The target is the bacterial RNA-binding protein KhpA, or one domain of it: MPELVRTIVQALADQPDAVAVTELDRGRMKVIQLKVSSEDLGRVIGRDGRVANAIRALLDAAPGHDRWKLEIVD

The starting binder is a nanobody: EVQLVESGGGLVQPGGSLRLSCTASGMISSDYVMGWYRQAPGNQRELAATITNKDATYYADSVKGRFTISRDKNTVYLQMNSLKPEDTAVYYCHLLEFLSWDDVAEYWGQGTQVTVSS

Here is the predicted structure of the unmutated complex.
């Protein structure tokens, strides 16, 4: 799932080379930490959080038994 | 408003192949993510494969090496080879259209049945 988040965010970003995705295992869930350039942060979050929430919805459809959470770090 | 039209499902024997297609009509943006989700009876809908307008792809581990996603303009294709009974599911086309002013629209197809059975 981190690869999926990276793929989507890099397609959307003006600075795709600045996109960093890190996976953390928190036992009952896995966390994807997403860092983008400051110029791309608004685009990745979206109006009223709509883009970020669309990505979170994709994570809810993740294959397998893992639960995924998206954290956007600046 | 976008409409998704799916085709290509059906019944095939194990080891067989099918090709799904999905056409997105009415898109106003060139920035999108399209893909295929699948839902077997009693299970949650899960991601199978995605592709972006820049041809970047992602595959679930369960289909990697057997399924190939591709696109031609607003049509996305899923070539499914070496099909197994566990691939039996309803396959849904999915679109995220990234719009002006940091907005996004989400669309789902009505689903097409794929059955892999001897």
């Amino acid at each position: 799932m981190p690869e999926l988040v990276r793929t989507i965010v890099q397609a959307l970003a003006d600075q795709p080379d600045a996109v960093a995705v890190t996976e953390l295992d928190r036992g009952r869930m896995k966390v994807i930490q997403l860092k983008v350039s400051s110029e791309d942060l608004g685009r990745v979050i979206g109006r009223d959080g709509r883009v970020a929430n669309a990505i979170r919805a994709l994570l809810d459809a993740a294959p397998g038994h893992d639960r995924w959470k998206l954290e956007i770090v600046d | 408003e976008v409409q998704l039209v799916e085709s290509g499902g059906g019944l095939v024997q194990p080891g067989g192949s099918l090709r799904l297609s999905c056409t997105a009509s009415g898109m106003i943006s060139s920035d999108y993510v399209m893909g295929w989700y699948r839902q077997a009876p009693g299970n949650q809908r899960e991601l199978a494969a995605t592709i972006t307008n820049k041809d970047a792809t992602y595959y679930a581990d369960s289909v990697k090496g057997r399924f190939t996603i591709s696109r031609d303009k607003n049509t996305v294709y899923l070539q499914m080879n070496s099909l197994k009974p566990e691939d039996t599911a309803v396959y849904y086309c999915h679109l995220l259209e990234f719009l002006s002013w940091d907005d996004v629209a989400e669309y789902w197809g009505q689903g097409t049945q794929v059955t892999v059975s001897s």

Numbering runs sequentially along each chain, not by an antibody scheme. All structures and binding outcomes here come from computer prediction rather than experiment.

The site is mostly helical. The target's Leu4, Ile8, Ala11, Leu12, Val51, Ala54 and Leu58 form a hydrophobic face, with Arg47 and Arg50 at one edge and Ala61 and Pro63 at another. The nanobody's CDR1 and CDR2 loops meet the first helix, CDR3 reaches across to the arginines, and the framework rests against the Ala61 end. Each step changes binder residues in the template, meaning the best design so far, and is judged against it.

## Step 1: Position 102

The Asp102 to Tyr variant is expected to bind about as well as the template, which stays as it is. In CDR3, Asp102 lies against the target's Gly46 and forms a backbone-to-backbone hydrogen bond with its Arg47. Tyrosine keeps both and also reaches target Gly42 and Arg43. A main-chain bond can survive a new side chain, and the added contact brings no evident gain.

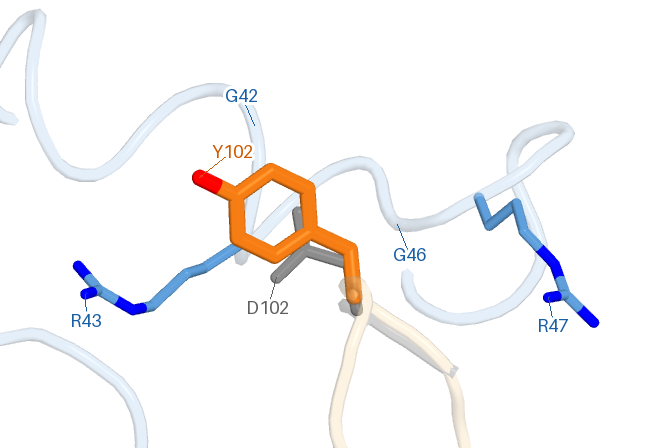
Asp102 to Tyr beside target Gly42, Arg43, Gly46 and Arg47, with the old side chain gray, the new one orange and the target blue. Dashes in these pictures mark polar contacts in a single prediction; some don't hold up in repeat predictions, and the text doesn't count them.

## Step 2: Position 103

Changing Asp103 to Glu is predicted to hurt binding. This CDR3 aspartate forms a salt bridge with the target's Arg50, while the variant cannot be placed reliably on the target. Glutamate has the same charge, so its extra length and flexibility may be the cost. Asp103 stays.

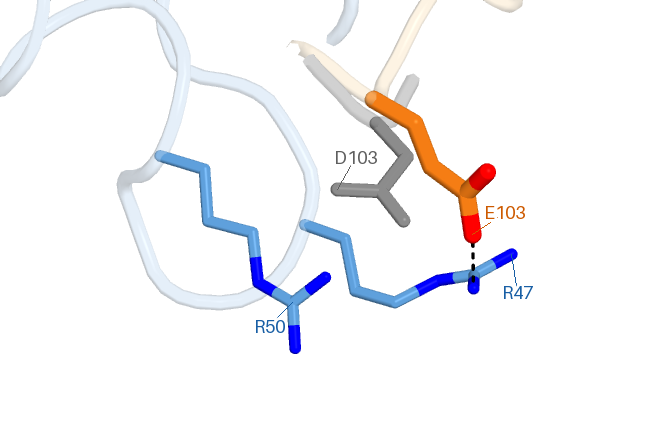
Asp103 to Glu near target Arg47 and Arg50.

## Step 3: Positions 54, 58 and 96

With Lys54 to Ser, Tyr58 to Leu and Leu96 to Ile, the modelled interface binds far worse. In the template, Lys54 hydrogen-bonds to the backbone of target Ala11, Tyr58 covers target Glu3 and Leu4, and Leu96 meets target Ala54 and Leu58. The variant has no dependable pose, so the loss cannot be traced to one change, and none is kept.

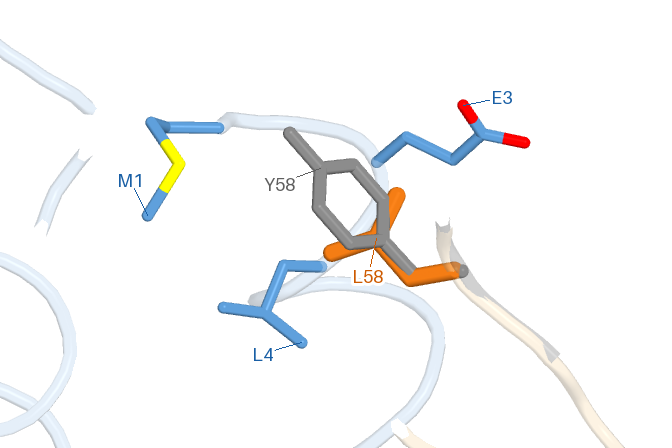
Tyr58 to Leu, overlaid on the template's pose, with target Met1, Glu3 and Leu4.

## Step 4: Positions 96 and 103

The variant with Leu96 to Met and Asp103 to Ile is expected to bind much less avidly and is set aside. Its placement is uncertain. Isoleucine cannot form the salt bridge to target Arg50, a plausible cause, although flexible methionine against target Ala54 and Leu58 could also contribute.

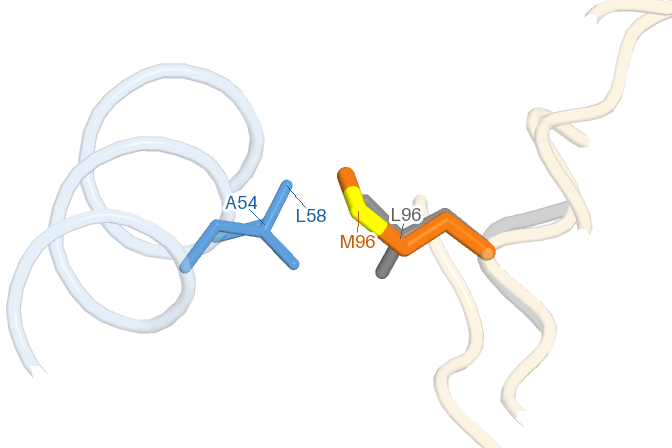
Leu96 to Met beside target Ala54 and Leu58.

## Step 5: Position 52

The Thr52 to Val change is predicted to help binding, and the variant becomes the template. In CDR2, threonine touches the target's Thr7 and Ala11, whereas valine touches Thr7 and Ile8. Replacing a hydroxyl with a methyl preserves the shape and probably suits this nonpolar surface better. The binder's Phe98 also gains target Ile8, while its Leu47 and Tyr58 lose target Leu4 and Glu3, respectively.

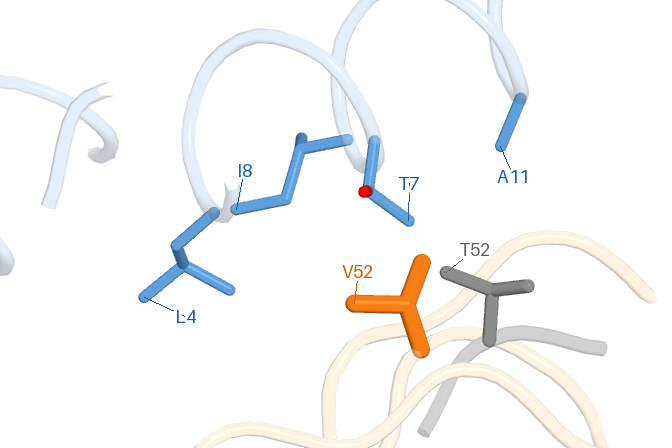
Thr52 to Val with target Leu4, Thr7, Ile8 and Ala11.

## Step 6: Position 33

For Val33 to Gly, the computed interface binds far worse, so valine remains. This CDR1 side chain presses against the target's Ile8, and without it no convincing pose emerges. Glycine probably leaves a hollow in the hydrophobic contact and may loosen the loop too.

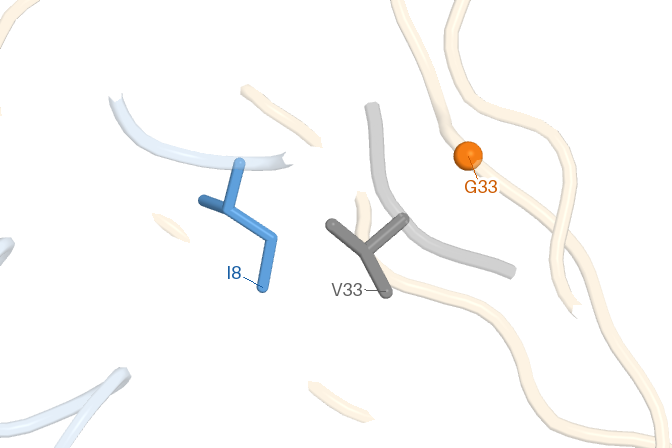
Val33 to Gly next to target Ile8.

## Step 7: Positions 31, 96 and 103

The variant carrying Asp31 to Asn, Leu96 to Ser and Asp103 to Gly is expected to bind far less avidly and is dropped. Asp31 only grazes target Ala11 and Leu12, but serine gives up nonpolar bulk against target Ala54 and Leu58, and glycine removes the charge facing target Arg50. Either could matter, and the pose is too uncertain to tell.

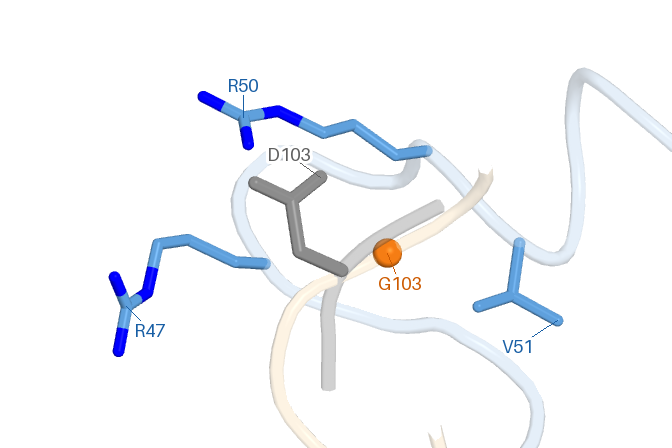
Asp103 to Gly near target Arg47, Arg50 and Val51.

## Step 8: Positions 31, 56 and 101

Together, Asp31 to Val, Ala56 to Tyr and Trp101 to Ala are predicted to help binding, and all enter the template. Val31 settles against target Ala11, which aspartate only brushed. Where Ala56 scarcely reached target Thr7, tyrosine spreads over Glu3, Leu4 and Thr7 and hydrogen-bonds to the Leu4 backbone. Position 101 remains marginal to target Arg47, and the binder's Leu47 adds packing against target Ala61. Better coverage of the first helix is a reasonable explanation, but this step cannot divide the credit.

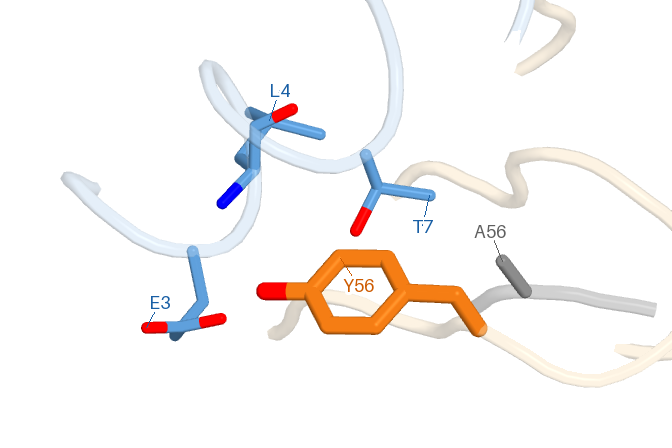
Ala56 to Tyr along target Glu3, Leu4 and Thr7.

## Step 9: Positions 58, 98 and 104

With Tyr58 to Lys, Phe98 to Ile and Val104 to Phe, the modelled interface binds far worse, and the template stands. Tyr58 had covered target Met1 and Leu4, Phe98 target Ile8, Leu12 and Val51, and Val104 target Arg50 and Val51. Losing those rings or crowding position 104 could be responsible, but no reliable pose is available to decide.

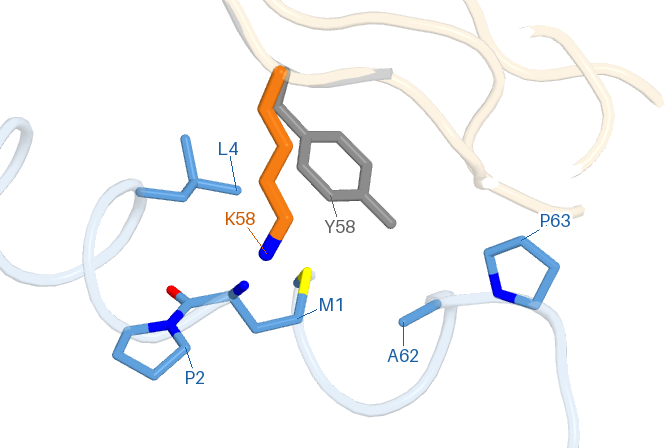
Tyr58 to Lys, overlaid on the template's pose, with target Met1, Pro2, Leu4, Ala62 and Pro63.

## Step 10: Position 98

The Phe98 to Tyr variant is predicted to bind much less avidly, so phenylalanine stays. The CDR3 ring still meets target Leu12 and Val51 but loses Ile8, and the binder's Glu46 leaves target Pro63. The only chemical difference is a hydroxyl, which is probably costly to bury among hydrocarbon side chains without a hydrogen-bond partner.

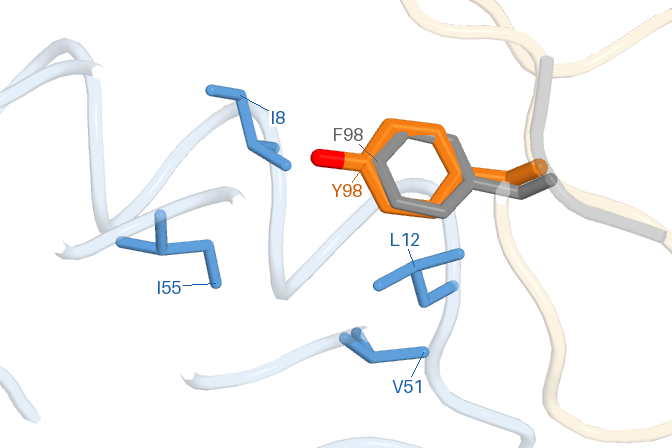
Phe98 to Tyr among target Ile8, Leu12, Val51 and Ile55.

## Step 11: Positions 53 and 96

Changing Asn53 to Ser and Leu96 to Phe is predicted to help binding, giving a new template. Position 53 is peripheral before and after. Phe96 meets the same target Ala54 and Leu58 as leucine and may fill the space more completely, though it is not tested alone. The binder's Val31 gains target Leu12 and its Val33 gains target Leu58, while Tyr56 loses its hydrogen bond and Val104 loses target Val51.

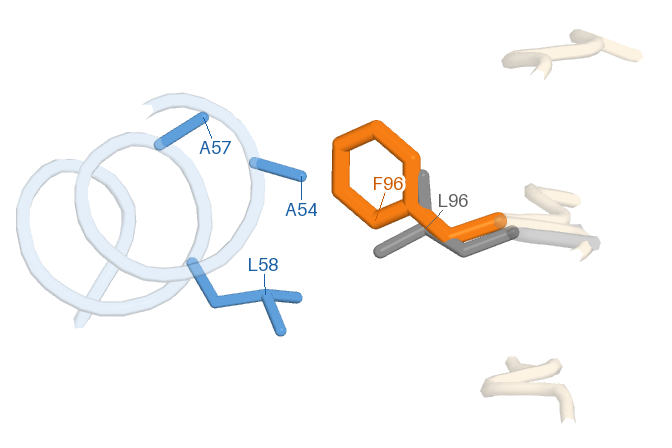
Leu96 to Phe against target Ala54, Ala57 and Leu58.

## Step 12: Positions 58 and 101

For Tyr58 to Phe with Ala101 to Glu, the computed interface binds worse, and neither is kept. Phe58 retains target Met1 but trades Leu4 for Pro63. Glu101 gains a salt bridge to target Arg47, and the binder's Phe96 and Val104 pick up target Ala57 and Val51. These contacts do not readily explain the decline, although exposed salt bridges often contribute little.

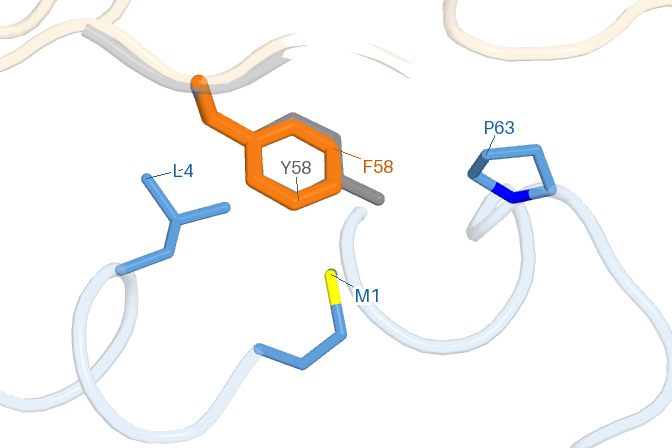
Tyr58 to Phe with target Met1, Leu4 and Pro63.

## Step 13: Position 98

On the current template, the Phe98 to Tyr variant is expected to bind far less avidly and is again discarded. This time the ring keeps target Ile8, Leu12 and Val51 and adds Ala54. Lost packing therefore cannot explain both results, which strengthens the inference that the hydroxyl itself is unwelcome.

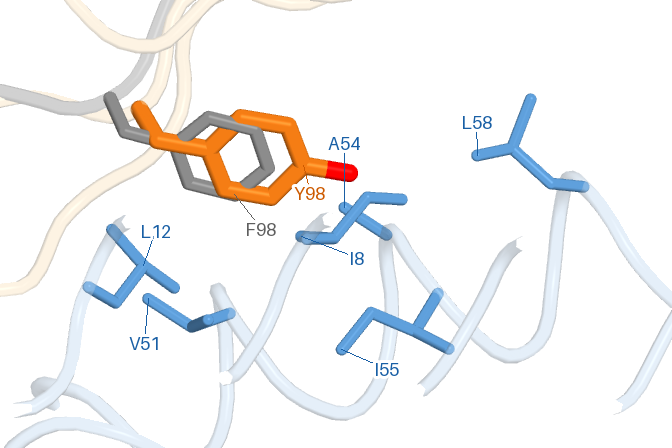
Phe98 to Tyr with target Ile8, Leu12, Val51, Ala54, Ile55 and Leu58.

## Step 14: Positions 55, 98 and 99

Combining Asp55 to Gly, Phe98 to Tyr and Leu99 to Tyr is predicted to hurt binding greatly, so the template is unchanged. Positions 55 and 99 make no stable target contact in either form, and Tyr98 keeps phenylalanine's partners. The binder's Val33 loses target Leu58, while its Lys54 and Tyr58 gain target Ala11 and Pro63. Tyr98 is the natural suspect, given its effect alone.

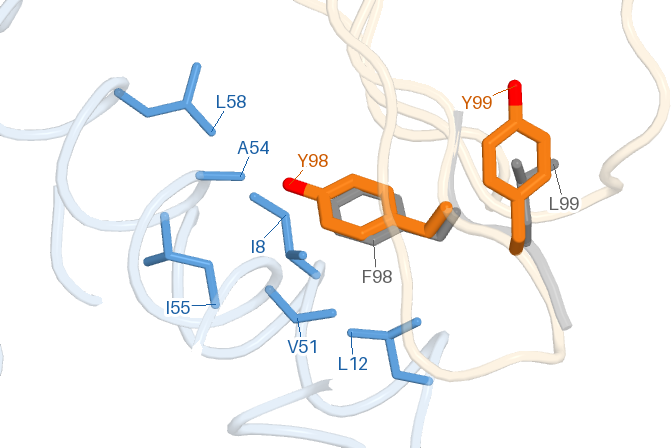
Phe98 to Tyr and Leu99 to Tyr, with target Ile8, Leu12, Val51, Ala54, Ile55 and Leu58.

## Step 15: Position 55

For Asp55 to Gly alone, the modelled interface binds about the same, and aspartate is retained. Neither residue engages the target consistently, although the binder's Tyr58 slips off target Leu4. This CDR2 change is thus unlikely to account for the previous step's loss.

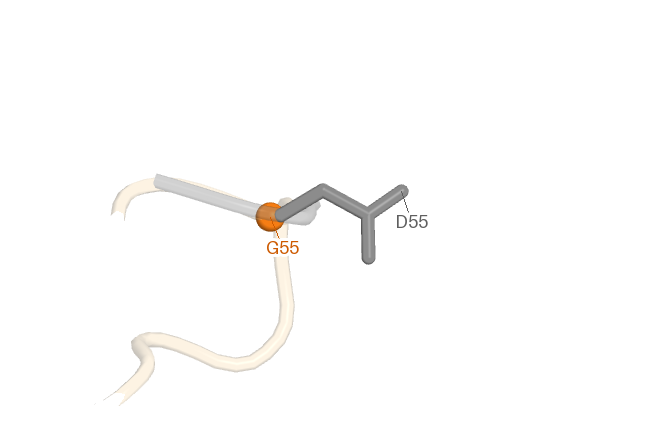
Asp55 to Gly, with no target residue close enough to draw.

## Step 16: Positions 56, 102 and 104

The variant with Tyr56 to Asn, Asp102 to Ser and Val104 to Ile is expected to bind much less avidly and is not adopted. Asn56 hydrogen-bonds to target Thr7 but abandons Glu3 and Leu4, and the binder's Val33 loses target Leu58. Ser102 preserves the backbone bond to target Arg47, and Ile104 still meets target Arg50 and Ala54. The missing ring may matter, but the changes are not separated.

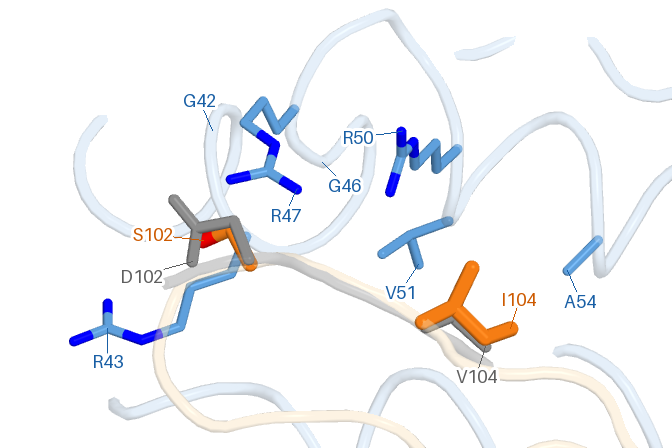
Asp102 to Ser and Val104 to Ile, with target Gly42, Arg43, Gly46, Arg47, Arg50, Val51 and Ala54.

## Step 17: Positions 56, 98 and 102

Together, Tyr56 to His, Phe98 to Tyr and Asp102 to Thr are predicted to hurt binding severely, and none goes forward. The variant finds no trustworthy pose. Tyr98 could be enough to explain this, leaving open how histidine suits the target's first helix or threonine its Gly46.

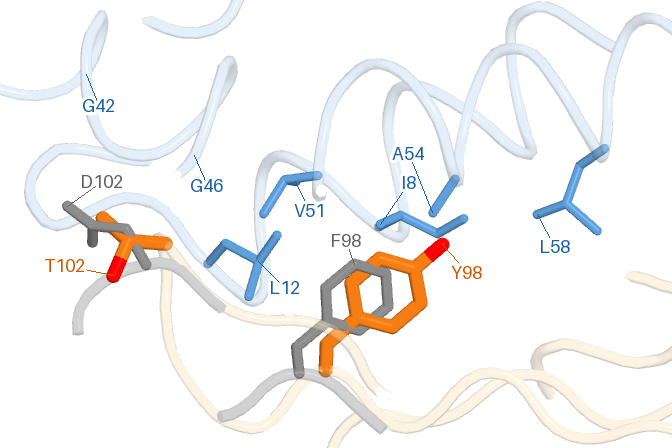
Phe98 to Tyr and Asp102 to Thr, with target Ile8, Leu12, Gly42, Gly46, Val51, Ala54 and Leu58.

## Step 18: Positions 50, 52 and 103

With Thr50 to His, Val52 to Met and Asp103 to Glu, the computed interface binds far worse, and the template holds. His50 gives up threonine's contact with target Leu4 and only skims target Leu58, while Met52 adds target Leu4 to Thr7 and Ile8. Glu103 keeps the salt bridges aspartate now makes with target Arg47 and Arg50. Despite new packing elsewhere, the binder's Leu47 loses its backbone hydrogen bond to target Ala61. The bulkier CDR2 residues may shift the nanobody, though Glu103 was also unfavorable alone.

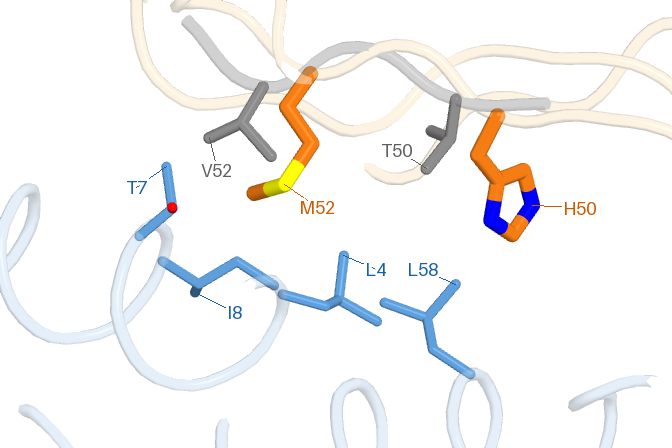
Val52 to Met and Thr50 to His, with target Leu4, Thr7, Ile8 and Leu58.

## Step 19: Position 56

The Tyr56 to Ala variant is predicted to bind less avidly, so tyrosine stays. Alanine touches target Thr7 but cannot reach Glu3 or Leu4. The binder's Val33 and Tyr58 also lose target Leu58 and Leu4, amid scattered gains elsewhere. This reversal supports a share of the credit for Tyr56 in step 8, probably through packing, since its hydrogen bond is already absent from the template.

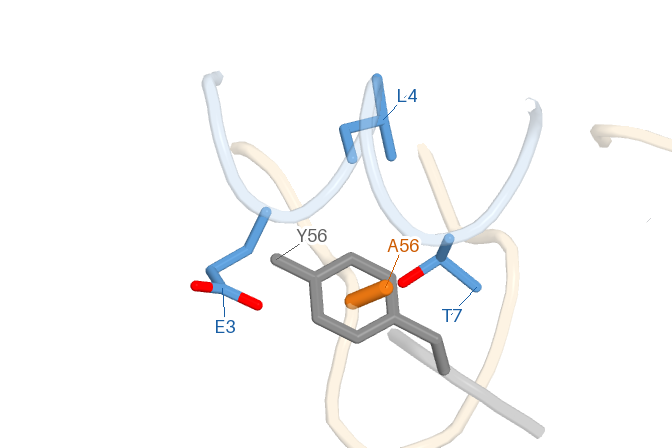
Tyr56 to Ala beside target Glu3, Leu4 and Thr7.

## The resulting design

The best design overall is the template from step 11: EVQLVESGGGLVQPGGSLRLSCTASGMISSVYVMGWYRQAPGNQRELAATIVSKDYTYYADSVKGRFTISRDKNTVYLQMNSLKPEDTAVYYCHLFEFLSADDVAEYWGQGTQVTVSS

It carries Asp31 to Val, Thr52 to Val, Asn53 to Ser, Ala56 to Tyr, Leu96 to Phe and Trp101 to Ala. It is predicted to bind far better than the start, with moderate confidence in the modelled interface.

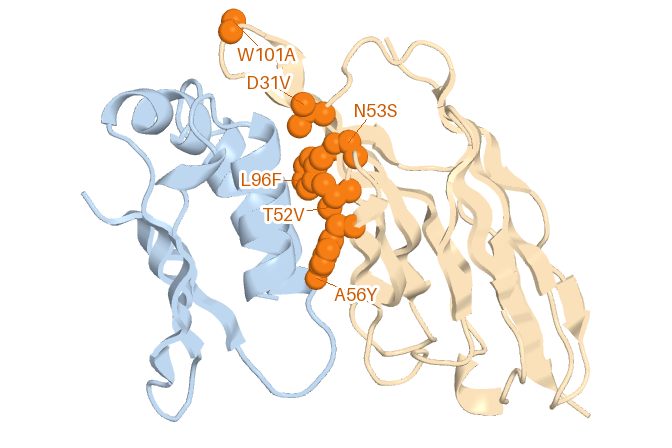
The whole final complex, with the target pale blue, the binder pale orange and side chains that differ from the start as orange spheres.

## What the target wants

The predictions favor nonpolar coverage of KhpA's helical face. Single changes support the binder's Val33 and Val52 against target Ile8, Phe98 among target Ile8, Leu12 and Val51, and the broad Tyr56 ring over target Glu3, Leu4 and Thr7. Val31 and Phe96 extend that coverage, though each arrived with other changes.

At the edges, the predictions favor the short, acidic Asp103 facing target Arg47 and Arg50. The best design also retains backbone hydrogen bonds from binder Asp102 to target Arg47 and from binder Leu47 to target Ala61. Positions 55 and 102 each tolerate a very different side chain.

The predictions argue against tyrosine at binder position 98, glycine at 33, alanine at 56 and glutamate at 103. They also caution against trusting an extra contact or salt bridge, which can appear even as expected binding weakens.